Interviewer: The target is limonene-1,2-epoxide hydrolase from Nocardia, with this sequence: MRAVIETFYDRTSAKDMAGVLDLCTDDLRMRIPFDPVVAVREVNGKEVLRDISQQALQMYDSYRQIVTSIEPMLDPNVWLVTVKGDLVVRSTGLPYRNDYLTVFRFRDGKIAEWVTYHDPIRQLVAFGVDRLPPAE

The starting minibinder is: GPRTKAESEALVDPVVKEIFEIIEKAAAEAKRKDEPLDLSALEAEVERVIDENYGDSPTDQKLKARIRKVAEYIRAMVVTLFGLPTVRS

Structure prediction before any mutation:
Amino acid sequence: MRAVIETFYDRTSAKDMAGVLDLCTDDLRMRIPFDPVVAVREVNGKEVLRDISQQALQMYDSYRQIVTSIEPMLDPNVWLVTVKGDLVVRSTGLPYRNDYLTVFRFRDGKIAEWVTYHDPIRQLVAFGVDRLPPAE
Amino acid sequence: GPRTKAESEALVDPVVKEIFEIIEKAAAEAKRKDEPLDLSALEAEVERVIDENYGDSPTDQKLKARIRKVAEYIRAMVVTLFGLPTVRS
Repeated sequence: MRAVIETFYDRTSAKDMAGVLDLCTDDLRMRIPFDPVVAVREVNGKEVLRDISQQALQMYDSYRQIVTSIEPMLDPNVWLVTVKGDLVVRSTGLPYRNDYLTVFRFRDGKIAEWVTYHDPIRQLVAFGVDRLPPAE
Repeated sequence: GPRTKAESEALVDPVVKEIFEIIEKAAAEAKRKDEPLDLSALEAEVERVIDENYGDSPTDQKLKARIRKVAEYIRAMVVTLFGLPTVRS
């Protein structure tokens, strides 16, 4: 499971979302509860997520995610990962640096769920947003 | 057209990419002009691209539905991350 998580971030940093999703179950659930984009706070299904994420990654000229810790939780199928993001936003040319907390849930050696928490303010600032989006 | 199922599925990525570029361009123009993004006009342009690339076969209808769903996610991302109000004309 640790090696799968390491591969996940290596492939994400390379913008290889097809390769990331090969590590996942077909019924994958992805959640980003603090994302300013309400619609993407939960995405279900590997194919839908592939289509969205391939285009979302094109919003960045540089996309690096640097793993800082990988720890198993009390449930051996659940892993807690901390990551530093060091990106460049294509539309603004601004650096975007963030800290991420991701919880992975495995099933049969594949990622079945992940939940990512990040600072939405740093993301909005890097995109040059001068008005806060609606909360809901 | 009389494409194979595999040929129709292979068009998803370039069609979604074209739709993303249309949405991003429209959003960038709206932001530059300090105007709301016109959702009705944008949706019509997205539908035109989908209909130019897919027909009426059962496979193509399923792929159109998939692409429309993805286009809604892309629009939500672009509207939010460009900080845009929206309007329907």

Designer: All the structures and binding effects we discuss are computed predictions, not laboratory measurements.

Interviewer: Would p.Lys69Ile in the binder tighten or loosen its grip on the target?

Designer: Tighten it, the predictions say, so this becomes the current lead. Position 69, on helix 3, only grazes the target's Val48 with either side chain. Isoleucine may suit that nonpolar neighbour better, but the contacts don't really explain the gain.

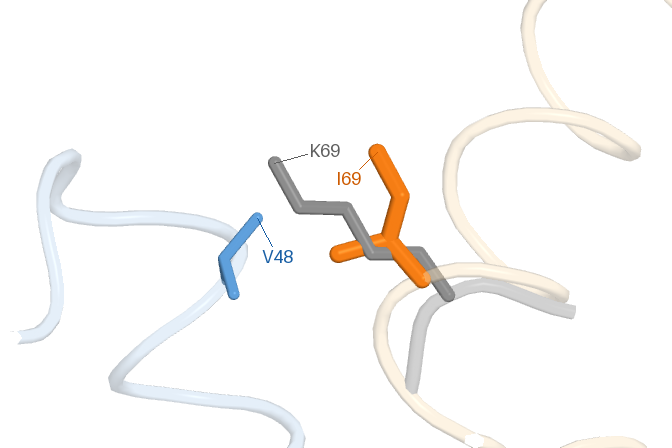
The p.Lys69Ile site beside target Val48, with the old side chain gray, the new one orange and the target's residues blue. Throughout, dashed lines are the polar contacts of just the one model drawn; the discussion ignores those that don't recur across predictions.

Interviewer: Is p.Arg66Tyr likely to strengthen binding?

Designer: No, it is predicted to weaken it greatly, and we keep arginine. From helix 3, Arg66 rests against the target's Glu47 and forms salt bridges with it and Asp51, despite the target's Arg50 nearby. With tyrosine, no reliable binding arrangement emerges, plausibly because a neutral ring cannot replace those bridges.

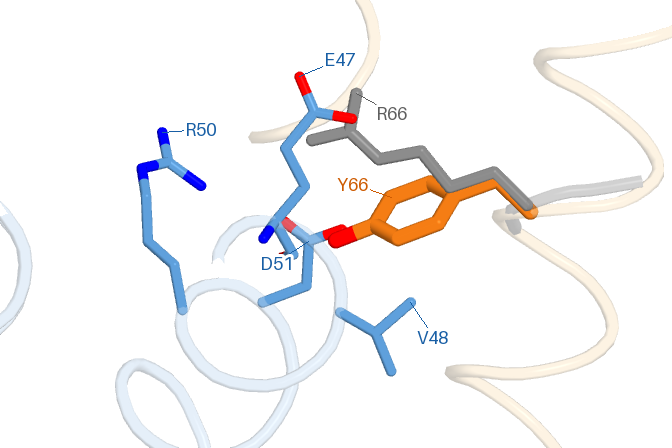
The p.Arg66Tyr variant overlaid on the earlier pose, with target Glu47, Val48, Arg50 and Asp51.

Interviewer: Does binding survive p.Arg66Leu intact?

Designer: No, predicted binding falls sharply, and again the binder cannot be placed with confidence. Since aromatic and aliphatic replacements both fare badly, I infer that the target's Glu47 and Asp51 call for a positive charge. Arg66 stays.

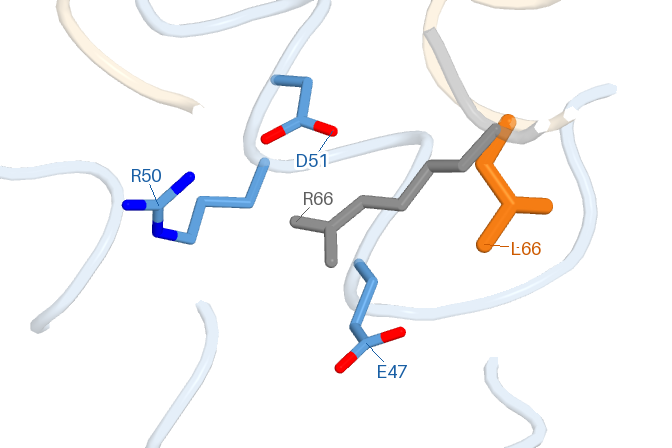
The p.Arg66Leu variant overlaid on the earlier pose, with target Glu47, Arg50 and Asp51.

Interviewer: What verdict would you give p.Leu81Tyr?

Designer: Unfavourable; modelled binding goes down, so leucine remains. On helix 3, Leu81 nestles among the target's Val37, Met59, Gln123 and Phe127. Tyrosine keeps those neighbours and adds a hydrogen bond to Gln123, which may not repay the cost of putting a hydroxyl in mostly greasy surroundings.

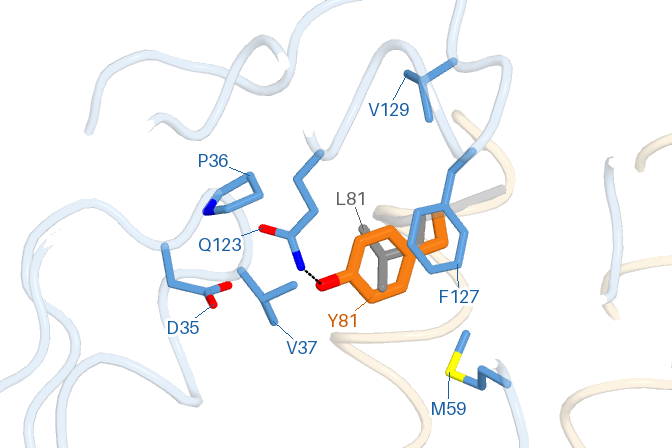
The p.Leu81Tyr site among target residues including Val37, Met59, Gln123 and Phe127.

Interviewer: Should p.Thr80Phe be avoided?

Designer: Yes, predicted binding drops, and the current lead stands. Thr80, on helix 3, meets the target's Pro36, Val37 and Pro133. Phenylalanine also reaches Leu124, Val129 and Leu132, but contacts shift elsewhere. Among those shifts, the binder's Val70 gains packing, while its Glu24 loses a salt bridge to target Arg90 and its Met77 leaves target Val37. The rigid ring may disturb the wider fit.

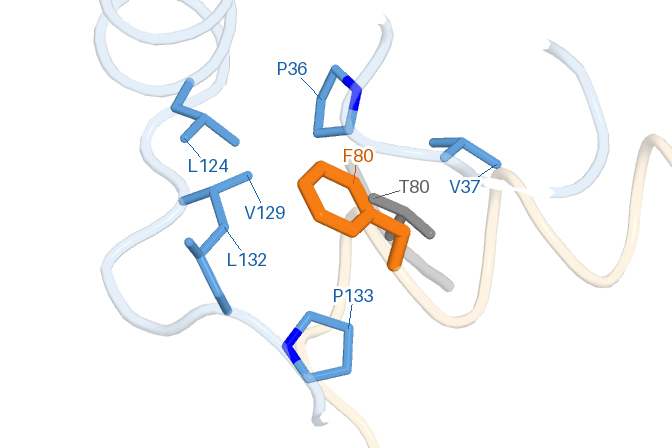
The p.Thr80Phe site with target Pro36, Val37, Leu124, Val129, Leu132 and Pro133.

Interviewer: Would p.Tyr73Ala tighten or loosen the grip?

Designer: Tighten it, by prediction, and it joins Ile69 in the current lead. Tyr73, on helix 3, spreads across the target's Ala39, Val40, Val43, Val48 and Ile52, whereas alanine touches only Ile52. Meanwhile binder Val70 gains target Ile52 and binder Phe82 gains target Ser91, although binder Leu81 loses target Met59. Removing the ring perhaps lets the helix settle more comfortably.

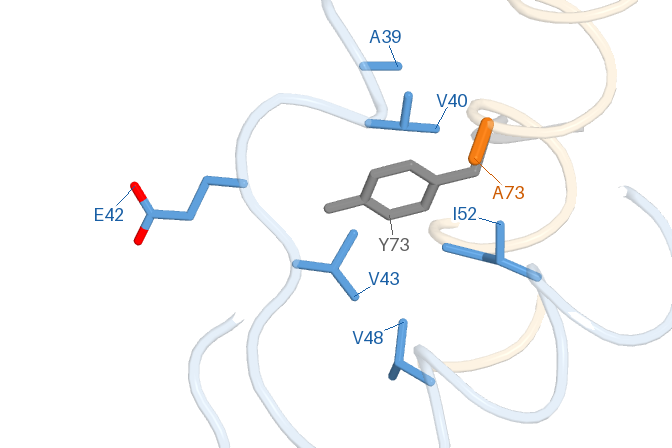
The p.Tyr73Ala site with target Ala39, Val40, Glu42, Val43, Val48 and Ile52.

Interviewer: Is p.Ala73Leu likely to strengthen binding?

Designer: No, it is predicted to be about neutral, so alanine stays. Leucine keeps the target's Ile52 and recovers Ala39 and Val40, with trades elsewhere: binder Leu81 regains target Met59, for instance, while binder Ile74 loses target Gln55. These may cancel out. The position seems to accept a medium aliphatic side chain more readily than tyrosine.

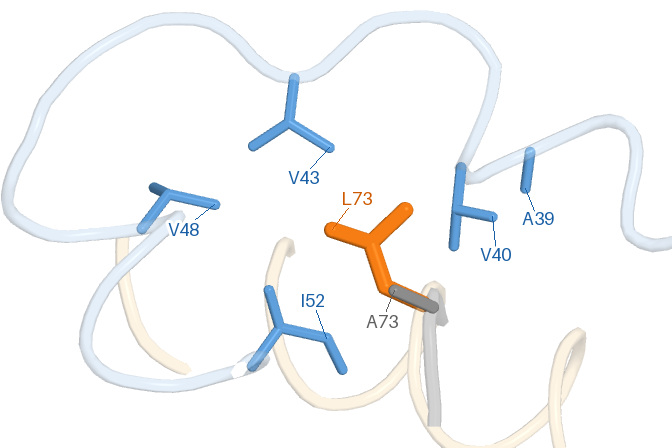
The p.Ala73Leu site with target Ala39, Val40, Val43, Val48 and Ile52.

Interviewer: Does binding survive p.Phe82Tyr intact?

Designer: No, computed binding weakens severely, and the mutation is dropped. Phe82, on helix 3, lies against Ser91 in a target loop. The tyrosine variant has no dependable placement. Its hydroxyl might be hard to accommodate, but the contacts don't explain so large a loss.

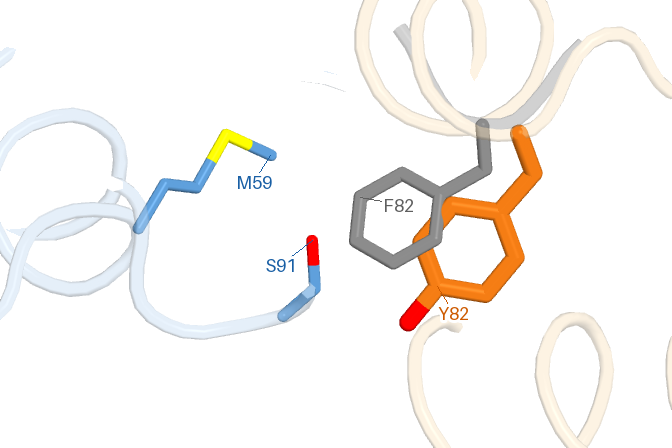
The p.Phe82Tyr variant overlaid on the earlier pose, with target Met59 and Ser91.

Interviewer: What is your verdict on p.Thr80Met?

Designer: Neutral; predicted binding is roughly flat, and threonine stays. Methionine retains the target's Pro36, Val37 and Pro133 and adds Leu124, while binder Leu81 slips off target Val37. A flexible chain may adapt here in a way that phenylalanine cannot.

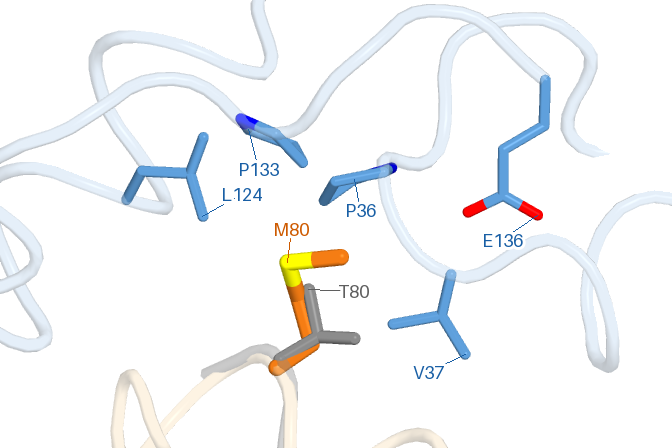
The p.Thr80Met site with target Pro36, Val37, Leu124, Pro133 and Glu136.

Interviewer: Should p.Val12Arg be avoided?

Designer: Yes, expected binding drops steeply, so we keep valine. Val12, on helix 1, just brushes the target's Asp51. Arginine looks like a natural partner for that acid, yet it leaves the binder's position uncertain. Its bulk, or repulsion from the target's neighbouring Arg50, could be responsible.

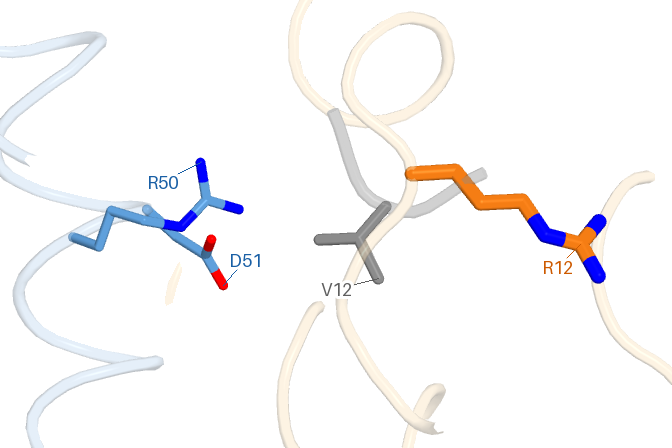
The p.Val12Arg variant overlaid on the earlier pose, with target Arg50 and Asp51.

Interviewer: Would p.Asp13Tyr tighten or loosen the grip?

Designer: Loosen it greatly, in the predictions, so aspartate remains. On helix 1, Asp13 forms a salt bridge with the target's Arg50, though it also lies near the like-charged Asp51. The variant docks differently, with tyrosine hydrogen bonding to target Asp119 and leaning on Ile121. That suggests the bridge helps fix the binder's orientation.

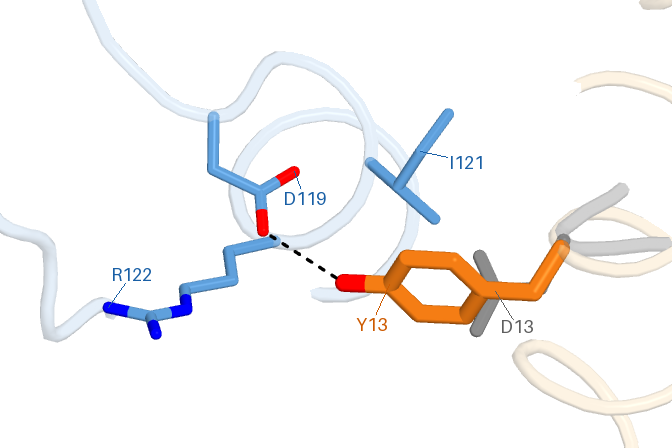
The p.Asp13Tyr site with the old binder overlaid on the new pose, beside target Asp119, Ile121 and Arg122.

Interviewer: Is p.Ile74Leu likely to strengthen binding?

Designer: Yes, that is the prediction, and it enters the current lead alongside Ile69 and Ala73. Ile74, on helix 3, contacts the target's Gln55, and leucine reaches Ile52 as well. Binder Val70 also picks up target Val48, and binder Leu81 regains target Met59. Moving the branch point away from the backbone probably improves the fit, and leucine generally suits helices better.

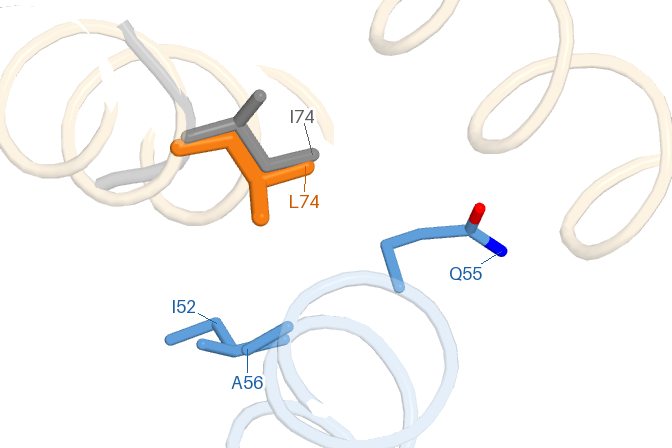
The p.Ile74Leu site with target Ile52, Gln55 and Ala56.

Interviewer: Does binding survive p.Met77Leu intact?

Designer: Yes, modelled binding is about the same, so the current lead is unchanged. Met77, on helix 3, sits against the target's Val37, Val40 and Ala56. Leucine holds the valines but loses Ala56, while binder Phe82 gains target Met59. Either hydrophobic side chain appears adequate.

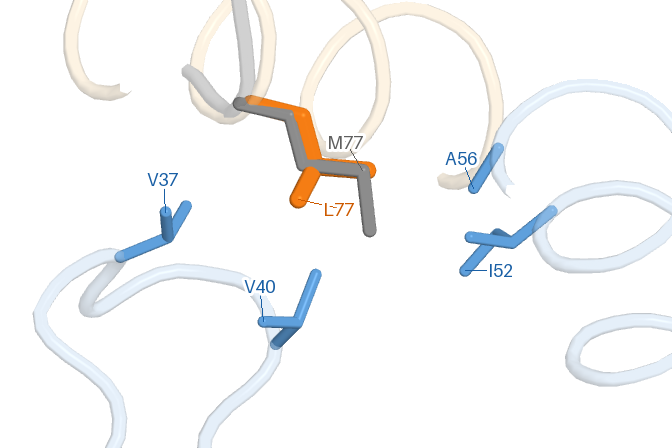
The p.Met77Leu site with target Val37, Val40, Ile52 and Ala56.

Interviewer: How would you judge p.Leu81Phe?

Designer: Neutral; computed binding hardly moves, and leucine stays. Phenylalanine keeps leucine's partners and adds the target's Pro36 and Leu124, but binder Phe82 loses target Ser91. Since a ring is tolerated here, tyrosine's setback more likely comes from its hydroxyl than from its size.

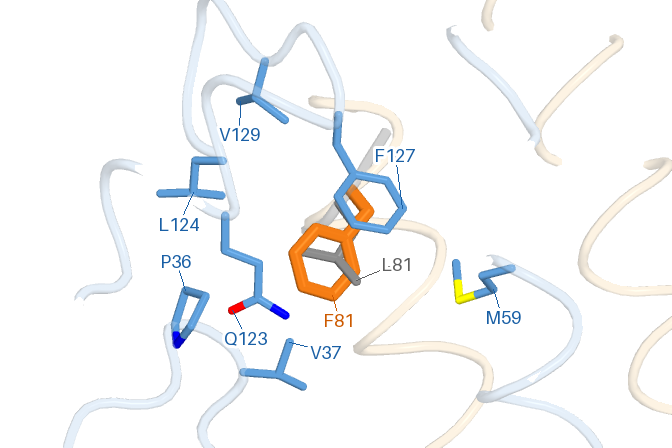
The p.Leu81Phe site among target residues including Pro36, Val37, Met59, Gln123, Leu124 and Phe127.

Interviewer: Should p.Glu72Asp be avoided?

Designer: Not necessarily; it is predicted to be neutral, though it isn't carried forward. At this helix 3 position, either acid merely skims the target's Ala39, so shortening the side chain while keeping its charge presumably changes little.

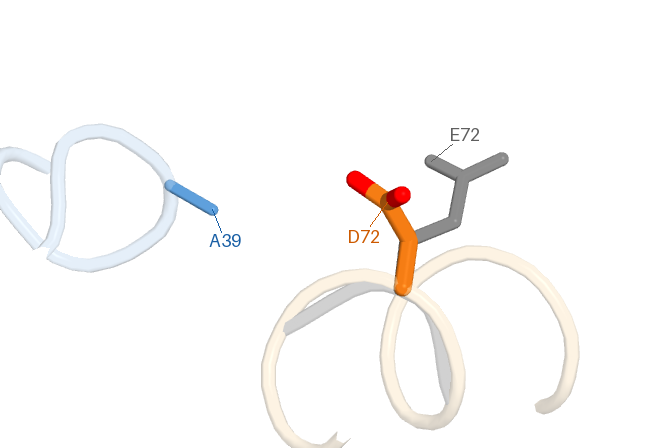
The p.Glu72Asp site beside target Ala39.

Interviewer: Would p.Phe82Met tighten or loosen the grip?

Designer: Neither, going by the predictions, and phenylalanine stays. Methionine gives up the target's Ser91 for a glancing contact with Val129. Binder Met77 gains target Met59, while binder Leu81 loses target Val37. The ring thus seems dispensable at position 82, where both nonpolar side chains fare much better than tyrosine.

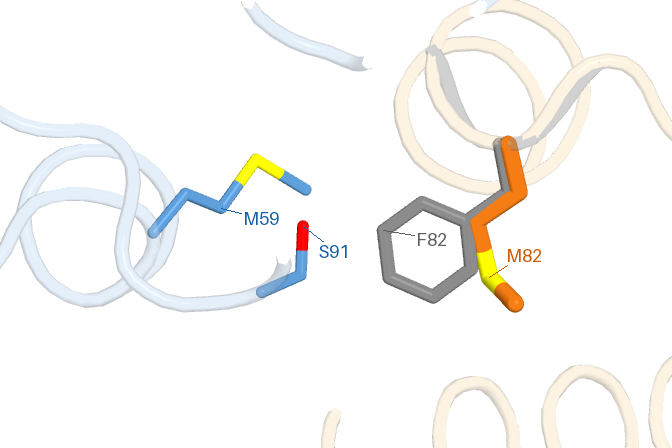
The p.Phe82Met site with target Met59 and Ser91.

Interviewer: Which design comes out best overall?

Designer: The one carrying p.Lys69Ile + p.Tyr73Ala + p.Ile74Leu. It is predicted to bind far better than the start, with a confidently modelled interface. Its sequence is: GPRTKAESEALVDPVVKEIFEIIEKAAAEAKRKDEPLDLSALEAEVERVIDENYGDSPTDQKLKARIRIVAEALRAMVVTLFGLPTVRS

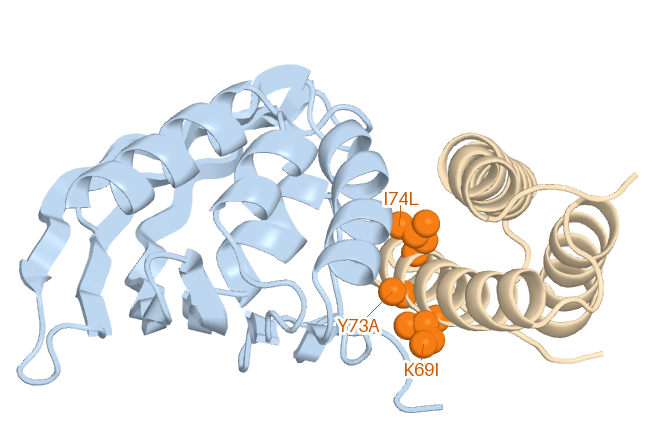
The whole final complex, with the target pale blue, the binder pale orange and the side chains that differ from the start as orange spheres.

Interviewer: So what does this target want from a binder?

Designer: The predictions favour a well-fitted hydrophobic face on helix 3, anchored by complementary charges. Keep binder Arg66 opposite the target's Glu47 and Asp51, and binder Asp13 opposite its Arg50. The binder's Val16 and Phe20 both meet target Gln55, and its Val70 meets target Val48, Asp51 and Ile52, though these rounds don't test those positions.

Along binder helix 3, the predictions prefer isoleucine to lysine at 69, alanine or leucine to tyrosine at 73, and leucine to isoleucine at 74, all around the target's Val48, Ile52 and Gln55. Near the target's Val37, the binder can use methionine or leucine at 77, threonine or methionine at 80, and leucine or phenylalanine at 81. Its position 82 takes phenylalanine or methionine.

They argue against removing either anchoring charge, and against giving the binder arginine at 12, phenylalanine at 80, or tyrosine at 73, 81 or 82. A larger side chain often touches more of this target without improving predicted binding, so judge each one by how the whole interface fits around it.